User: The target is ApaG from Chromohalobacter salexigens: MSELVEHIQVHVEPEYQAGESAPGDQRYVFSYTITVHNRSAHSIQLLARHWKITQSSGKVQEVRGKGVIGQQPLIGPGQQFRYTSRAVLDGPVGVMEGSYTCLDTTEQRAFEVPIAAFRLAGPNQVH
The starting antibody Fv, numbered sequentially along each chain, is: VH: QVQLQESGAGLVKPSETLSLTCGVAGGSIFDLYRSWIRQPPGKGLEWIGEIDDIGSTNYNPSLKSRVTISVDTSKSQFSLKLSSVTAADTAVYYCARSEVIFDTPVQYRYWGQGTLVTVSS VL: DIQMTQSPSILSASVGDRVTITCRASQSILAWKAWYQQKPGKAPTLVIYDDYPSPSGVPSRFSGTESGTEFTLTISSLQPDDFATYYCQQRNGSPTTFGQGTKLEIK

Folding the sequences together gives this model.
Amino acid sequence: MSELVEHIQVHVEPEYQAGESAPGDQRYVFSYTITVHNRSAHSIQLLARHWKITQSSGKVQEVRGKGVIGQQPLIGPGQQFRYTSRAVLDGPVGVMEGSYTCLDTTEQRAFEVPIAAFRLAGPNQVH
Amino acid sequence: QVQLQESGAGLVKPSETLSLTCGVAGGSIFDLYRSWIRQPPGKGLEWIGEIDDIGSTNYNPSLKSRVTISVDTSKSQFSLKLSSVTAADTAVYYCARSEVIFDTPVQYRYWGQGTLVTVSS
Amino acid sequence: DIQMTQSPSILSASVGDRVTITCRASQSILAWKAWYQQKPGKAPTLVIYDDYPSPSGVPSRFSGTESGTEFTLTISSLQPDDFATYYCQQRNGSPTTFGQGTKLEIK
Repeated sequence: MSELVEHIQVHVEPEYQAGESAPGDQRYVFSYTITVHNRSAHSIQLLARHWKITQSSGKVQEVRGKGVIGQQPLIGPGQQFRYTSRAVLDGPVGVMEGSYTCLDTTEQRAFEVPIAAFRLAGPNQVH
Repeated sequence: QVQLQESGAGLVKPSETLSLTCGVAGGSIFDLYRSWIRQPPGKGLEWIGEIDDIGSTNYNPSLKSRVTISVDTSKSQFSLKLSSVTAADTAVYYCARSEVIFDTPVQYRYWGQGTLVTVSS
Repeated sequence: DIQMTQSPSILSASVGDRVTITCRASQSILAWKAWYQQKPGKAPTLVIYDDYPSPSGVPSRFSGTESGTEFTLTISSLQPDDFATYYCQQRNGSPTTFGQGTKLEIK
């Protein structure tokens, strides 16, 4: 068996939320739905996350915190955890990337799961 | 736009159970916690407890033995029951919902109007 | 429990003044802090939440800062609509707790 992280898949589905956005007030809202799929034989617990948000203006924001959405889910072998959260930008385009800190509860060892950069982009011109 | 509305009896006798329902209009995929907060007349805010999307509850330790929060998903409602009430439980009761930003629950973005419950003989 | 102590309890001020309301936590809180405004007979409304952009409709004259266990709400130039009671809150400690409130009154 390779490193545990090679068996943890992170899928991200971002979506612009026009109904919650107010471009005239520099408020651009996106949802992102994440599925963390544990394809390993070990149970893992998602302990913490780190986000880096980079807007096209060059503005960078970092968020660190315990768990996700107020939870530290235990994800068993072959199981997944799916959640939706919101991103709020002051411009129409940005990039999110980051990592989860997880605990391998079988080996009692912490490890990092990278989250590949994904783009947040509003629609072009809105009528 | 999420709209919350508390309903229930405004007068409850001592030793009985206070029962309130929060109706929810306009859903949001970002609403995670369903919470109850109360405010005695002329006093500050006190958190009662909450229930999340999977039914896990967390209650104020000072009230925990008397509190039950539940969800009726078929009616888009959640409820509060507080047993064995006394005059000290007289308060305006609010329901509230959090919003989630960058995986962080933003506390109580949405509040109901509040309903006064008086505990009196 | 994390205790949240606000000061002052009552603050008298005039339109145009800069005011600061302070909330002190009994221990360090890393995130999930909020400030609410409440007018008589109304529910609280969120005015500041941590480092995130202010909620829609909150004037830019409202700002928050923190240092250690101390959190402040500053209103840079008071308007008539700002006279209300203000509450701080922490969520990351269980249970979530509020400060006892600060009533901002016209002088």

Expert: All structures and binding effects here are computed predictions, not measurements.

User: With heavy-chain Phe30Tyr, does the antibody hold the target any differently?

Expert: Yes, it is predicted to hold slightly better, and becomes the current lead. In CDR-H1, phenylalanine rests against target Glu20, Ser31 and Thr84 through Arg86. Tyrosine keeps only Arg86, and heavy-chain Glu99 loses its salt bridge to that residue, so the contacts don't explain the gain.

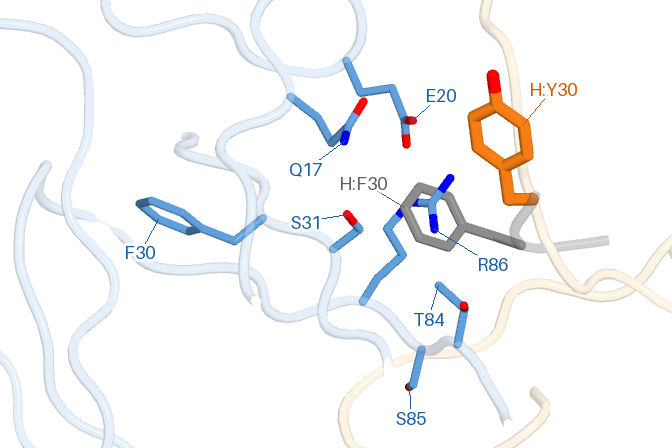
Heavy-chain Phe30Tyr, old side chain gray and new orange, with target residues including Glu20 and Arg86 in blue. Throughout, dashed lines are the polar contacts of just the one model drawn; the text follows the consensus of the predictions, so the two can differ.

User: Does heavy-chain Tyr30Gln + Asp31Leu + Ile101Asp + Phe102Gly strengthen or weaken the complex?

Expert: It greatly weakens the predicted complex, leaving no reliable pose. In the lead's CDR-H3, Ile101 touches target Val88, while Phe102 covers target Ile53, Val63, Ala87 and Met96. Removing both hydrophobic side chains plausibly hurts, though no swap is isolated.

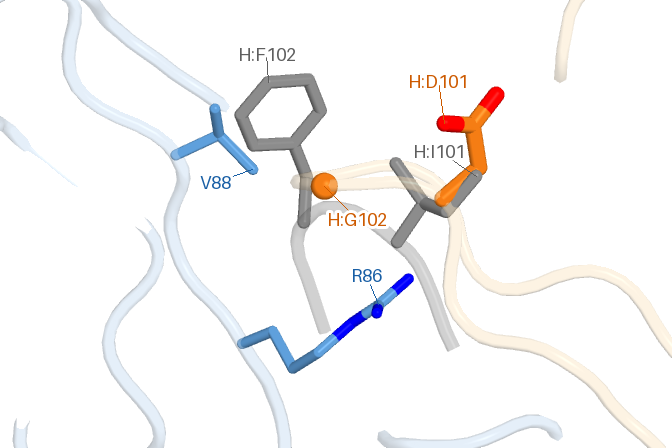
Heavy-chain Ile101Asp + Phe102Gly near target Arg86 and Val88, the old binder overlaid on the new pose.

User: Does heavy-chain Asp31Thr + Asp103Met with light-chain Asp50Tyr + Tyr52Ser cost us anything?

Expert: Yes, much predicted binding is lost, and placement becomes uncertain. Heavy-chain Asp103 hydrogen-bonds to target Tyr32, Trp51 and Tyr83, which methionine is unlikely to reproduce. Serine may also be too short for light-chain Tyr52's bonds to target Arg49 and Arg64.

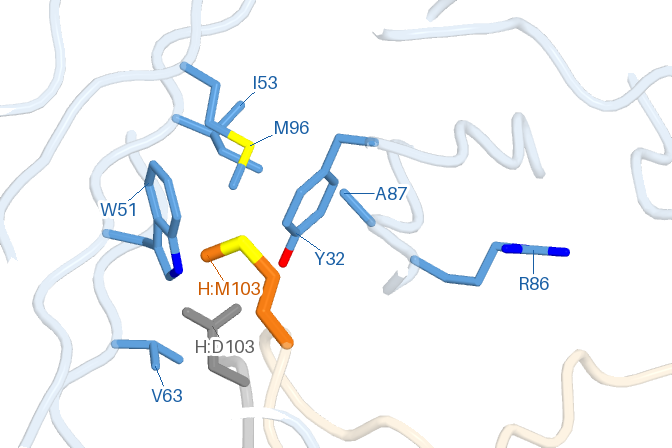
Heavy-chain Asp103Met near target Tyr32 and Trp51, the old binder overlaid on the new pose.

User: Is heavy-chain Asp103Trp + Thr104Tyr with light-chain Ile29Phe likely to be harmful?

Expert: Yes, it is predicted to be very harmful, with no dependable binding arrangement. Heavy-chain Asp103 nestles among target aromatics, and neighbouring Thr104 hydrogen-bonds to target Arg49. Two large rings may not fit there.

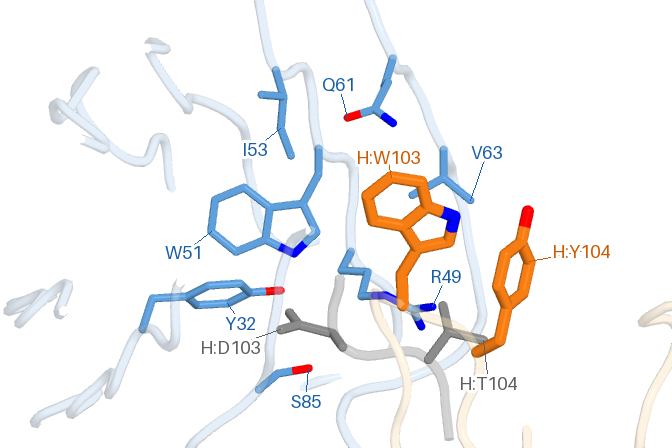
Heavy-chain Asp103Trp + Thr104Tyr near target Tyr32, Arg49 and Trp51.

User: Should light-chain Tyr52Asp be considered a downgrade from the current lead?

Expert: No, it is a predicted lateral move, so the lead stays. This CDR-L2 position loses hydrogen bonds to target Arg49 and the Arg64 backbone. They may be dispensable, or offset by new CDR-H1 bonds to the target backbone at Gly19 and Glu20.

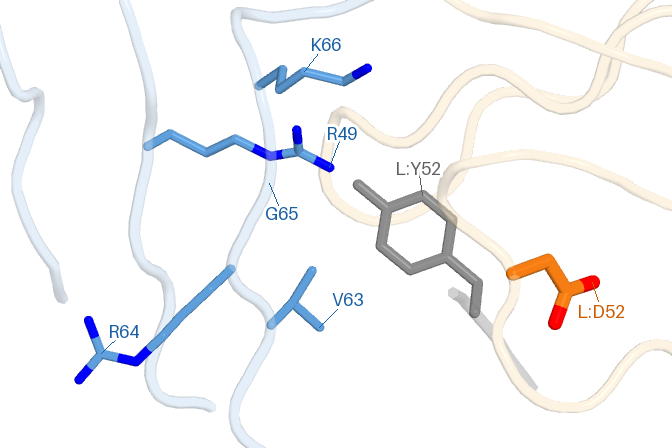
Light-chain Tyr52Asp near target Arg49 and Arg64.

User: Heavy-chain Ser28His with light-chain Leu30Tyr + Trp32Tyr: good idea or bad?

Expert: Neither, really. Modelled binding holds steady, and the lead stands. Heavy-chain His28 gains a backbone hydrogen bond to target Glu20, as does light-chain Tyr30 to target Lys66. Light-chain Tyr32 bonds to target Gly70 but gives up tryptophan's packing against Lys66 and Gly67, so the changes may cancel.

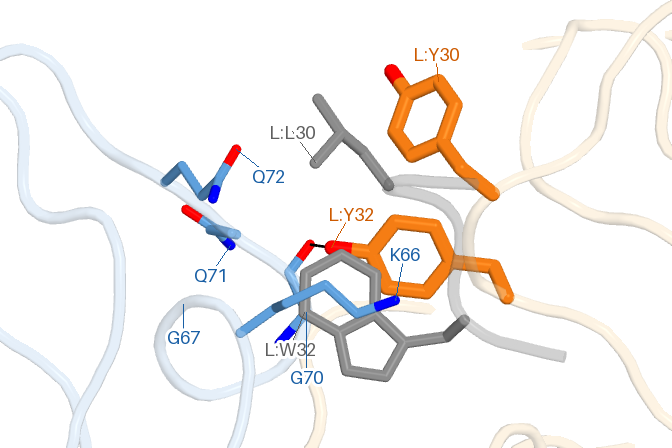
Light-chain Leu30Tyr + Trp32Tyr near target Lys66 and Gly70.

User: Does heavy-chain Asp31Tyr with light-chain Trp32Tyr + Asp50Glu change the hold on the target?

Expert: Not really; the prediction is about the same, and the swaps aren't kept. The longer light-chain Glu50 reaches target Lys66 for a salt bridge, but light-chain Tyr32 again packs less broadly than tryptophan. Heavy-chain position 31 still makes no lasting contact.

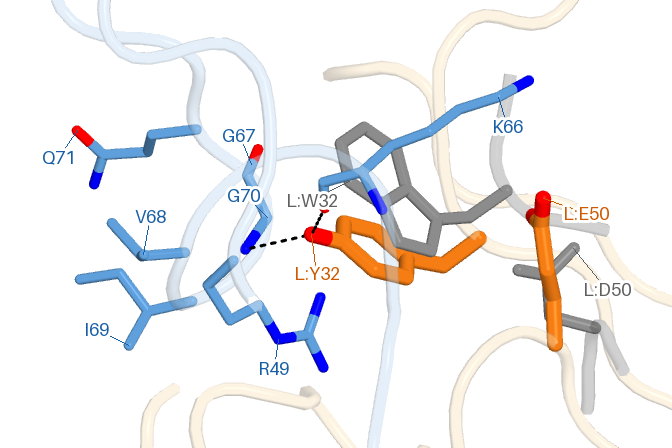
Light-chain Trp32Tyr + Asp50Glu near target Lys66 and Gly70.

User: Does heavy-chain Ser28Tyr + Phe102Trp + Asp103Tyr + Thr104Phe strengthen or weaken the complex?

Expert: It sharply weakens the modelled complex, which has no trustworthy pose. Three consecutive enlarged side chains probably crowd CDR-H3, while replacing the groups that hydrogen-bond to target Tyr32, Arg49, Trp51 and Tyr83.

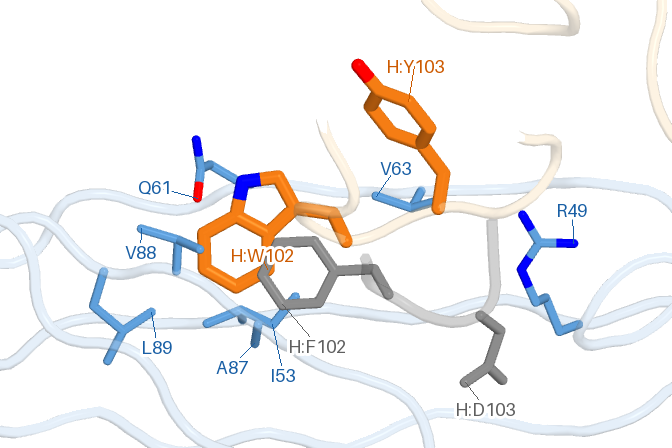
Heavy-chain Phe102Trp + Asp103Tyr near target Arg49, Ile53 and Val63.

User: Does heavy-chain Tyr30Ser + Ile101Val + Phe102Asn + Thr104Leu cost any binding?

Expert: Yes, predicted binding falls, and the pose shifts. In CDR-H3, Val101 still touches target Val88, but polar Asn102 keeps only Val63 of the target's hydrophobic patch, and Leu104 lacks the hydroxyl that bonds to target Arg49. Either loss could contribute.

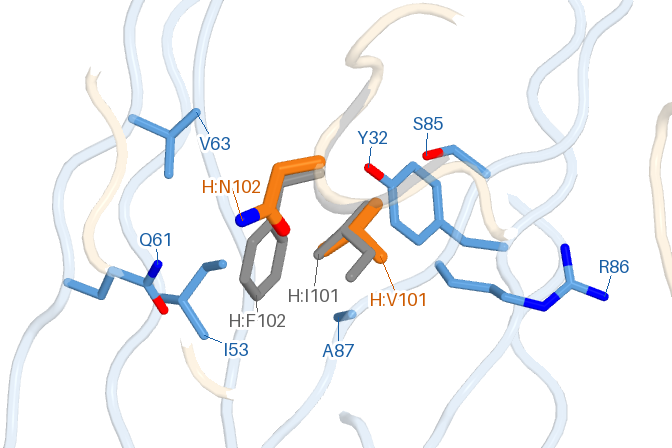
Heavy-chain Ile101Val + Phe102Asn near target Ile53, Val63 and Ala87.

User: Is heavy-chain Glu99Asp + Val100Thr with light-chain Leu30Phe + Gly93Asn likely to be harmful?

Expert: No, it is predicted to be beneficial, and becomes the current lead. Heavy-chain Asp99 forms a salt bridge with target Arg86, which glutamate lacks in the previous lead. Heavy-chain Thr100, valine-sized but with a hydroxyl, adds hydrogen bonds to target Ser85 and the Arg86 backbone, plus packing against Ile69. Neither new light-chain residue makes steady contact, so the heavy-chain pair seems the likelier cause.

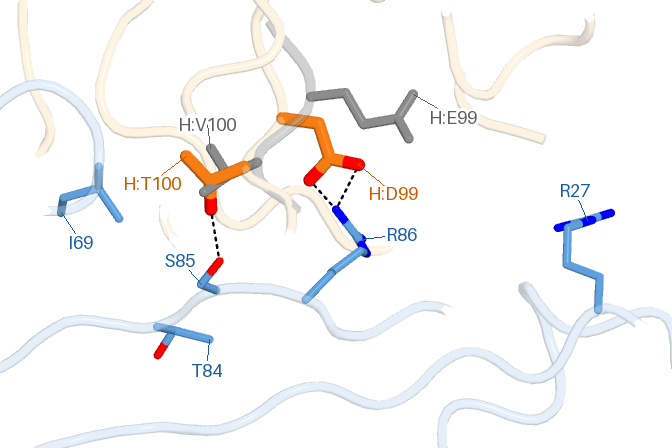
Heavy-chain Glu99Asp + Val100Thr near target Ile69, Ser85 and Arg86.

User: Should heavy-chain Tyr33His + Thr100Tyr + Asp103Tyr + Thr104Gln count as a downgrade?

Expert: Yes, a large predicted downgrade, without a credible docking position. Heavy-chain Thr100 and Asp103 are compact residues making close hydrogen bonds around target Ser85, and tyrosines probably need more room than the site offers.

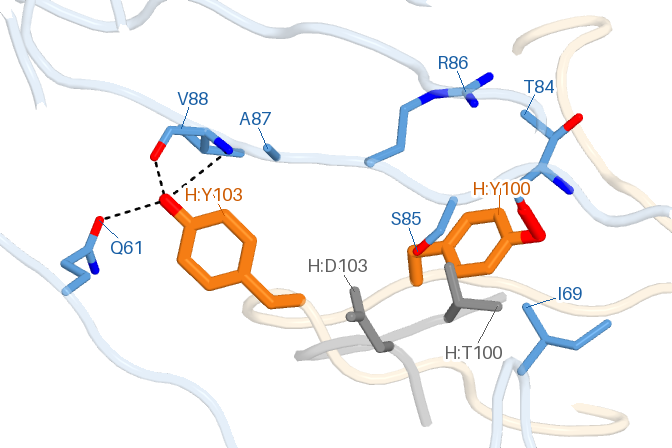
Heavy-chain Thr100Tyr + Asp103Tyr near target Ser85 and Arg86, the old binder overlaid on the new pose.

User: Heavy-chain Asp103Gly + Pro105Leu with light-chain Ile29Gly: good idea or bad?

Expert: Good idea: predicted affinity rises, making this the current lead. Heavy-chain Gly103 sheds aspartate's side-chain contacts but keeps its backbone bonds to target Tyr32, Ile69 and Ser85, perhaps avoiding the cost of burying a charge. Heavy-chain Leu105 covers target Ile69 and Gly70, like proline. Light-chain Gly29 makes no steady contact, but light-chain Phe30 now reaches target Gln72, and light-chain Ala31 and Glu66 engage target Lys66. No single swap can take the credit.

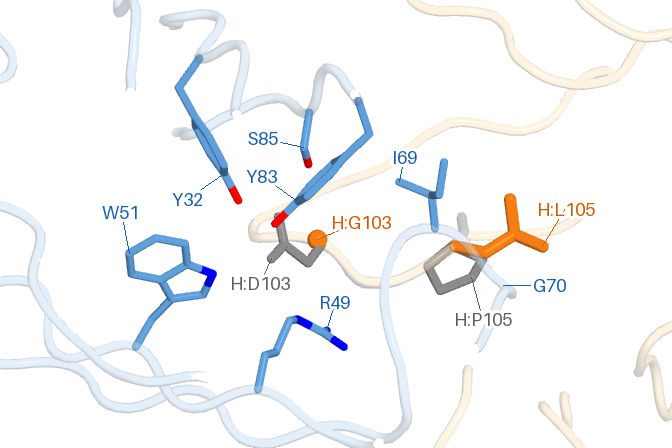
Heavy-chain Asp103Gly + Pro105Leu near target Tyr32, Trp51 and Ile69.

User: With heavy-chain Leu32Phe, does the antibody hold on any differently?

Expert: Yes, its predicted hold loosens, so leucine stays. Both side chains lie against target Ile69, and the variant even gains contacts elsewhere, leaving the drop unexplained.

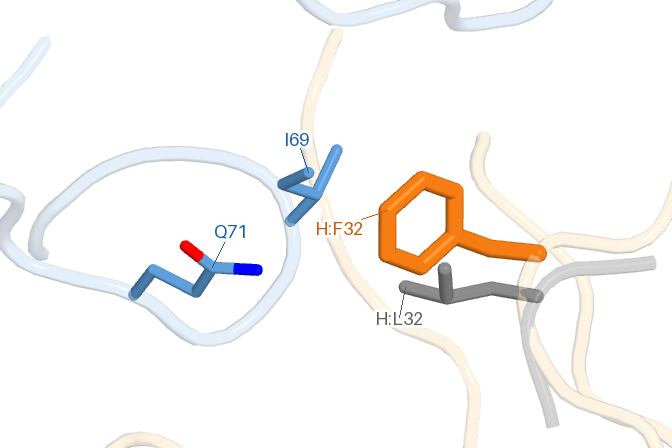
Heavy-chain Leu32Phe near target Ile69 and Gln71.

User: Does light-chain Phe30Leu strengthen or weaken the complex?

Expert: It weakens the computed complex. This CDR-L1 ring spans target Lys66 and Gln72, whereas leucine only grazes Lys66, and light-chain Ala31 loses its backbone bond to that lysine. The ring's broader surface seems useful in this lead.

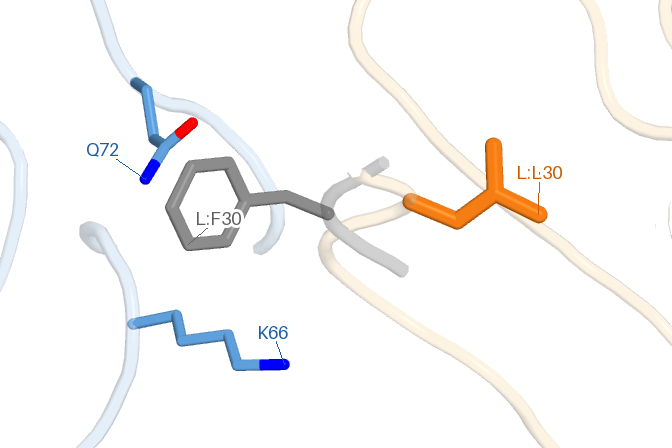
Light-chain Phe30Leu near target Lys66 and Gln72.

User: Does heavy-chain Asp31Asn + Phe102Gly with light-chain Tyr52Thr + Pro53Arg cost us anything?

Expert: No, predicted binding holds, and the lead is unchanged. Heavy-chain Gly102 leaves the hydrophobic patch uncovered but retains its backbone bonds. Possibly compensating, heavy-chain Asn31 newly contacts target Ile69, Tyr83 and Thr84. Light-chain Arg53 takes over Tyr52's bond to the target Arg64 backbone, though it sits near positively charged target Arg49.

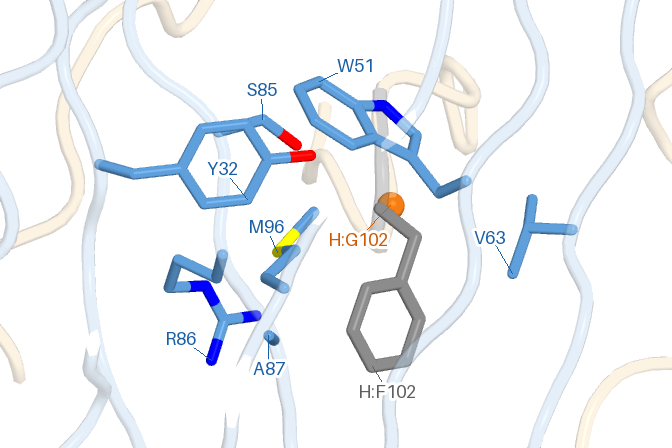
Heavy-chain Phe102Gly near target Val63, Ala87 and Met96.

User: Is heavy-chain Phe102Gly alone likely to be harmful?

Expert: Yes, it is predicted to hurt. Its backbone bonds survive, but packing against target Ile53, Val63, Ala87 and Met96 disappears and the pose shifts. This suggests the ring matters, and that the previous variant's other swaps make up for its absence.

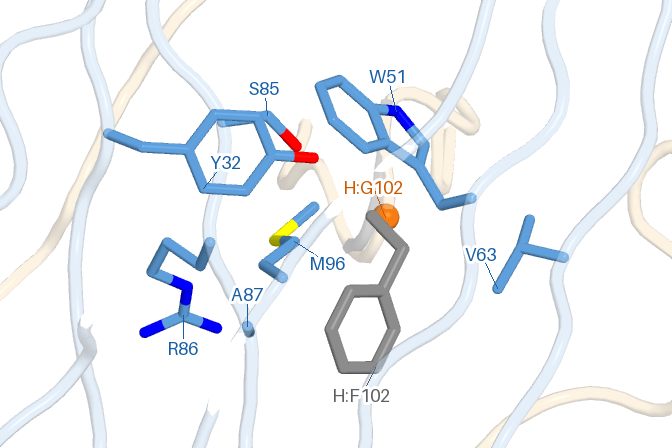
Heavy-chain Phe102Gly near target Trp51, Val63 and Met96.

User: Should heavy-chain Tyr30Ser + Gly103Asp with light-chain Phe30Tyr be considered a downgrade?

Expert: Yes, a predicted downgrade, although heavy-chain Asp103 regains its hydrogen bonds. Heavy-chain Ser30 largely loses tyrosine's packing against target Gln17, Glu20, Ser31, Thr84 and Arg86, and light-chain Tyr30 misses target Gln72. Lost packing, the returning charge, or both may be responsible.

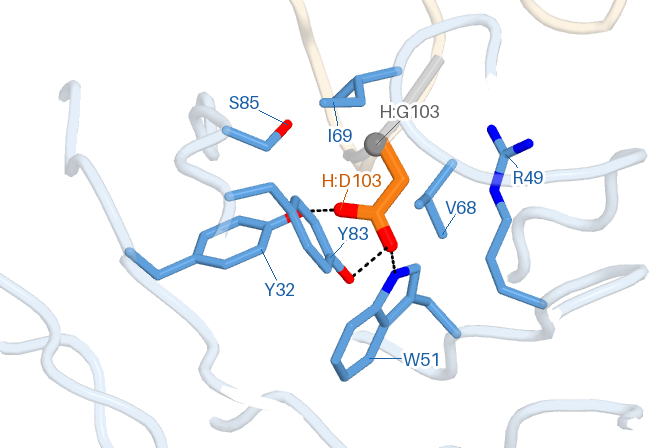
Heavy-chain Gly103Asp near target Tyr32, Trp51 and Tyr83.

User: Heavy-chain Phe102Asp + Tyr110Ala with light-chain Trp32His + Tyr52Gln: good idea or bad?

Expert: Bad idea; predicted binding drops. Heavy-chain Asp102 brings a charge to the target's hydrophobic patch and packs only against Val63. The light-chain swaps also remove contacts with target Arg64, Lys66 and Gly70 through Gln72, so the blame may be shared.

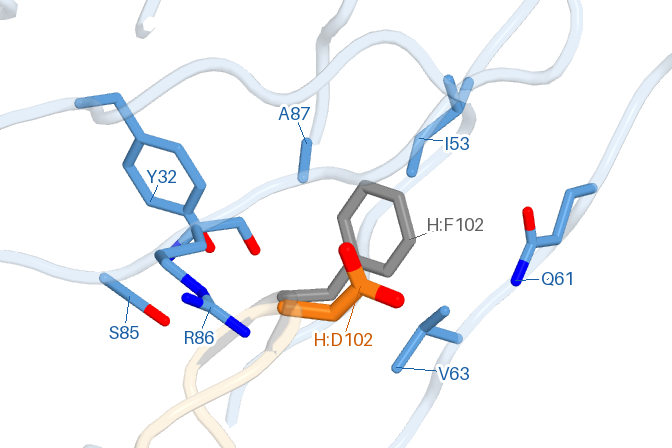
Heavy-chain Phe102Asp near target Ile53, Val63 and Ala87.

User: Which design comes out best, and what does this target want?

Expert: The best carries heavy-chain Phe30Tyr + Glu99Asp + Val100Thr + Asp103Gly + Pro105Leu and light-chain Ile29Gly + Leu30Phe + Gly93Asn. It is predicted to bind far better than the start, with a confidently modelled interface.

Its sequence is: VH: QVQLQESGAGLVKPSETLSLTCGVAGGSIYDLYRSWIRQPPGKGLEWIGEIDDIGSTNYNPSLKSRVTISVDTSKSQFSLKLSSVTAADTAVYYCARSDTIFGTLVQYRYWGQGTLVTVSS VL: DIQMTQSPSILSASVGDRVTITCRASQSGFAWKAWYQQKPGKAPTLVIYDDYPSPSGVPSRFSGTESGTEFTLTISSLQPDDFATYYCQQRNNSPTTFGQGTKLEIK

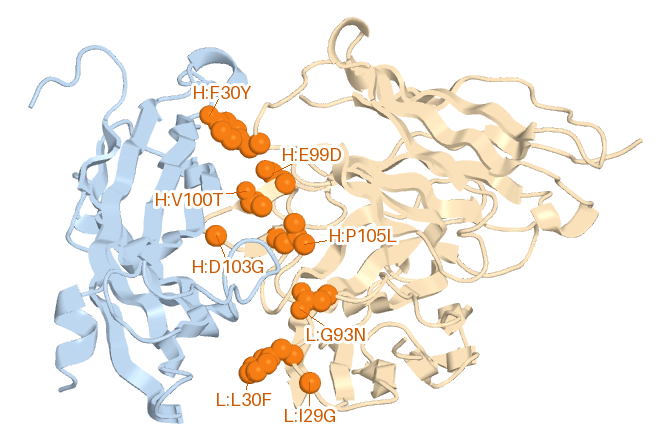
The final complex, target pale blue and binder pale orange, with changed side chains as orange spheres.

The predictions favor a CDR-H3 whose backbone hydrogen-bonds to target Tyr32, Arg49, Ile69, Ser85 and Arg86. Along that heavy-chain loop, they favor a short acid at 99 for target Arg86, threonines at 100 and 104 beside target Ser85 and Arg49, phenylalanine at 102 for the hydrophobic patch, glycine at 103, and a nonpolar residue at 105. Of these, only Phe102 is tested alone.

Around the loop, they favor heavy-chain Tyr30 and Leu32, plus light-chain Phe30 and Trp32 against target Lys66 and Gln72. Light-chain position 52 is more forgiving.

They disfavor phenylalanine at heavy-chain 32, removing the heavy-chain Phe102 ring without compensation, and bulk at heavy-chain 103, where every enlargement fares far worse, though always alongside other swaps. Extra hydrogen bonds or salt bridges do not by themselves guarantee better predicted binding.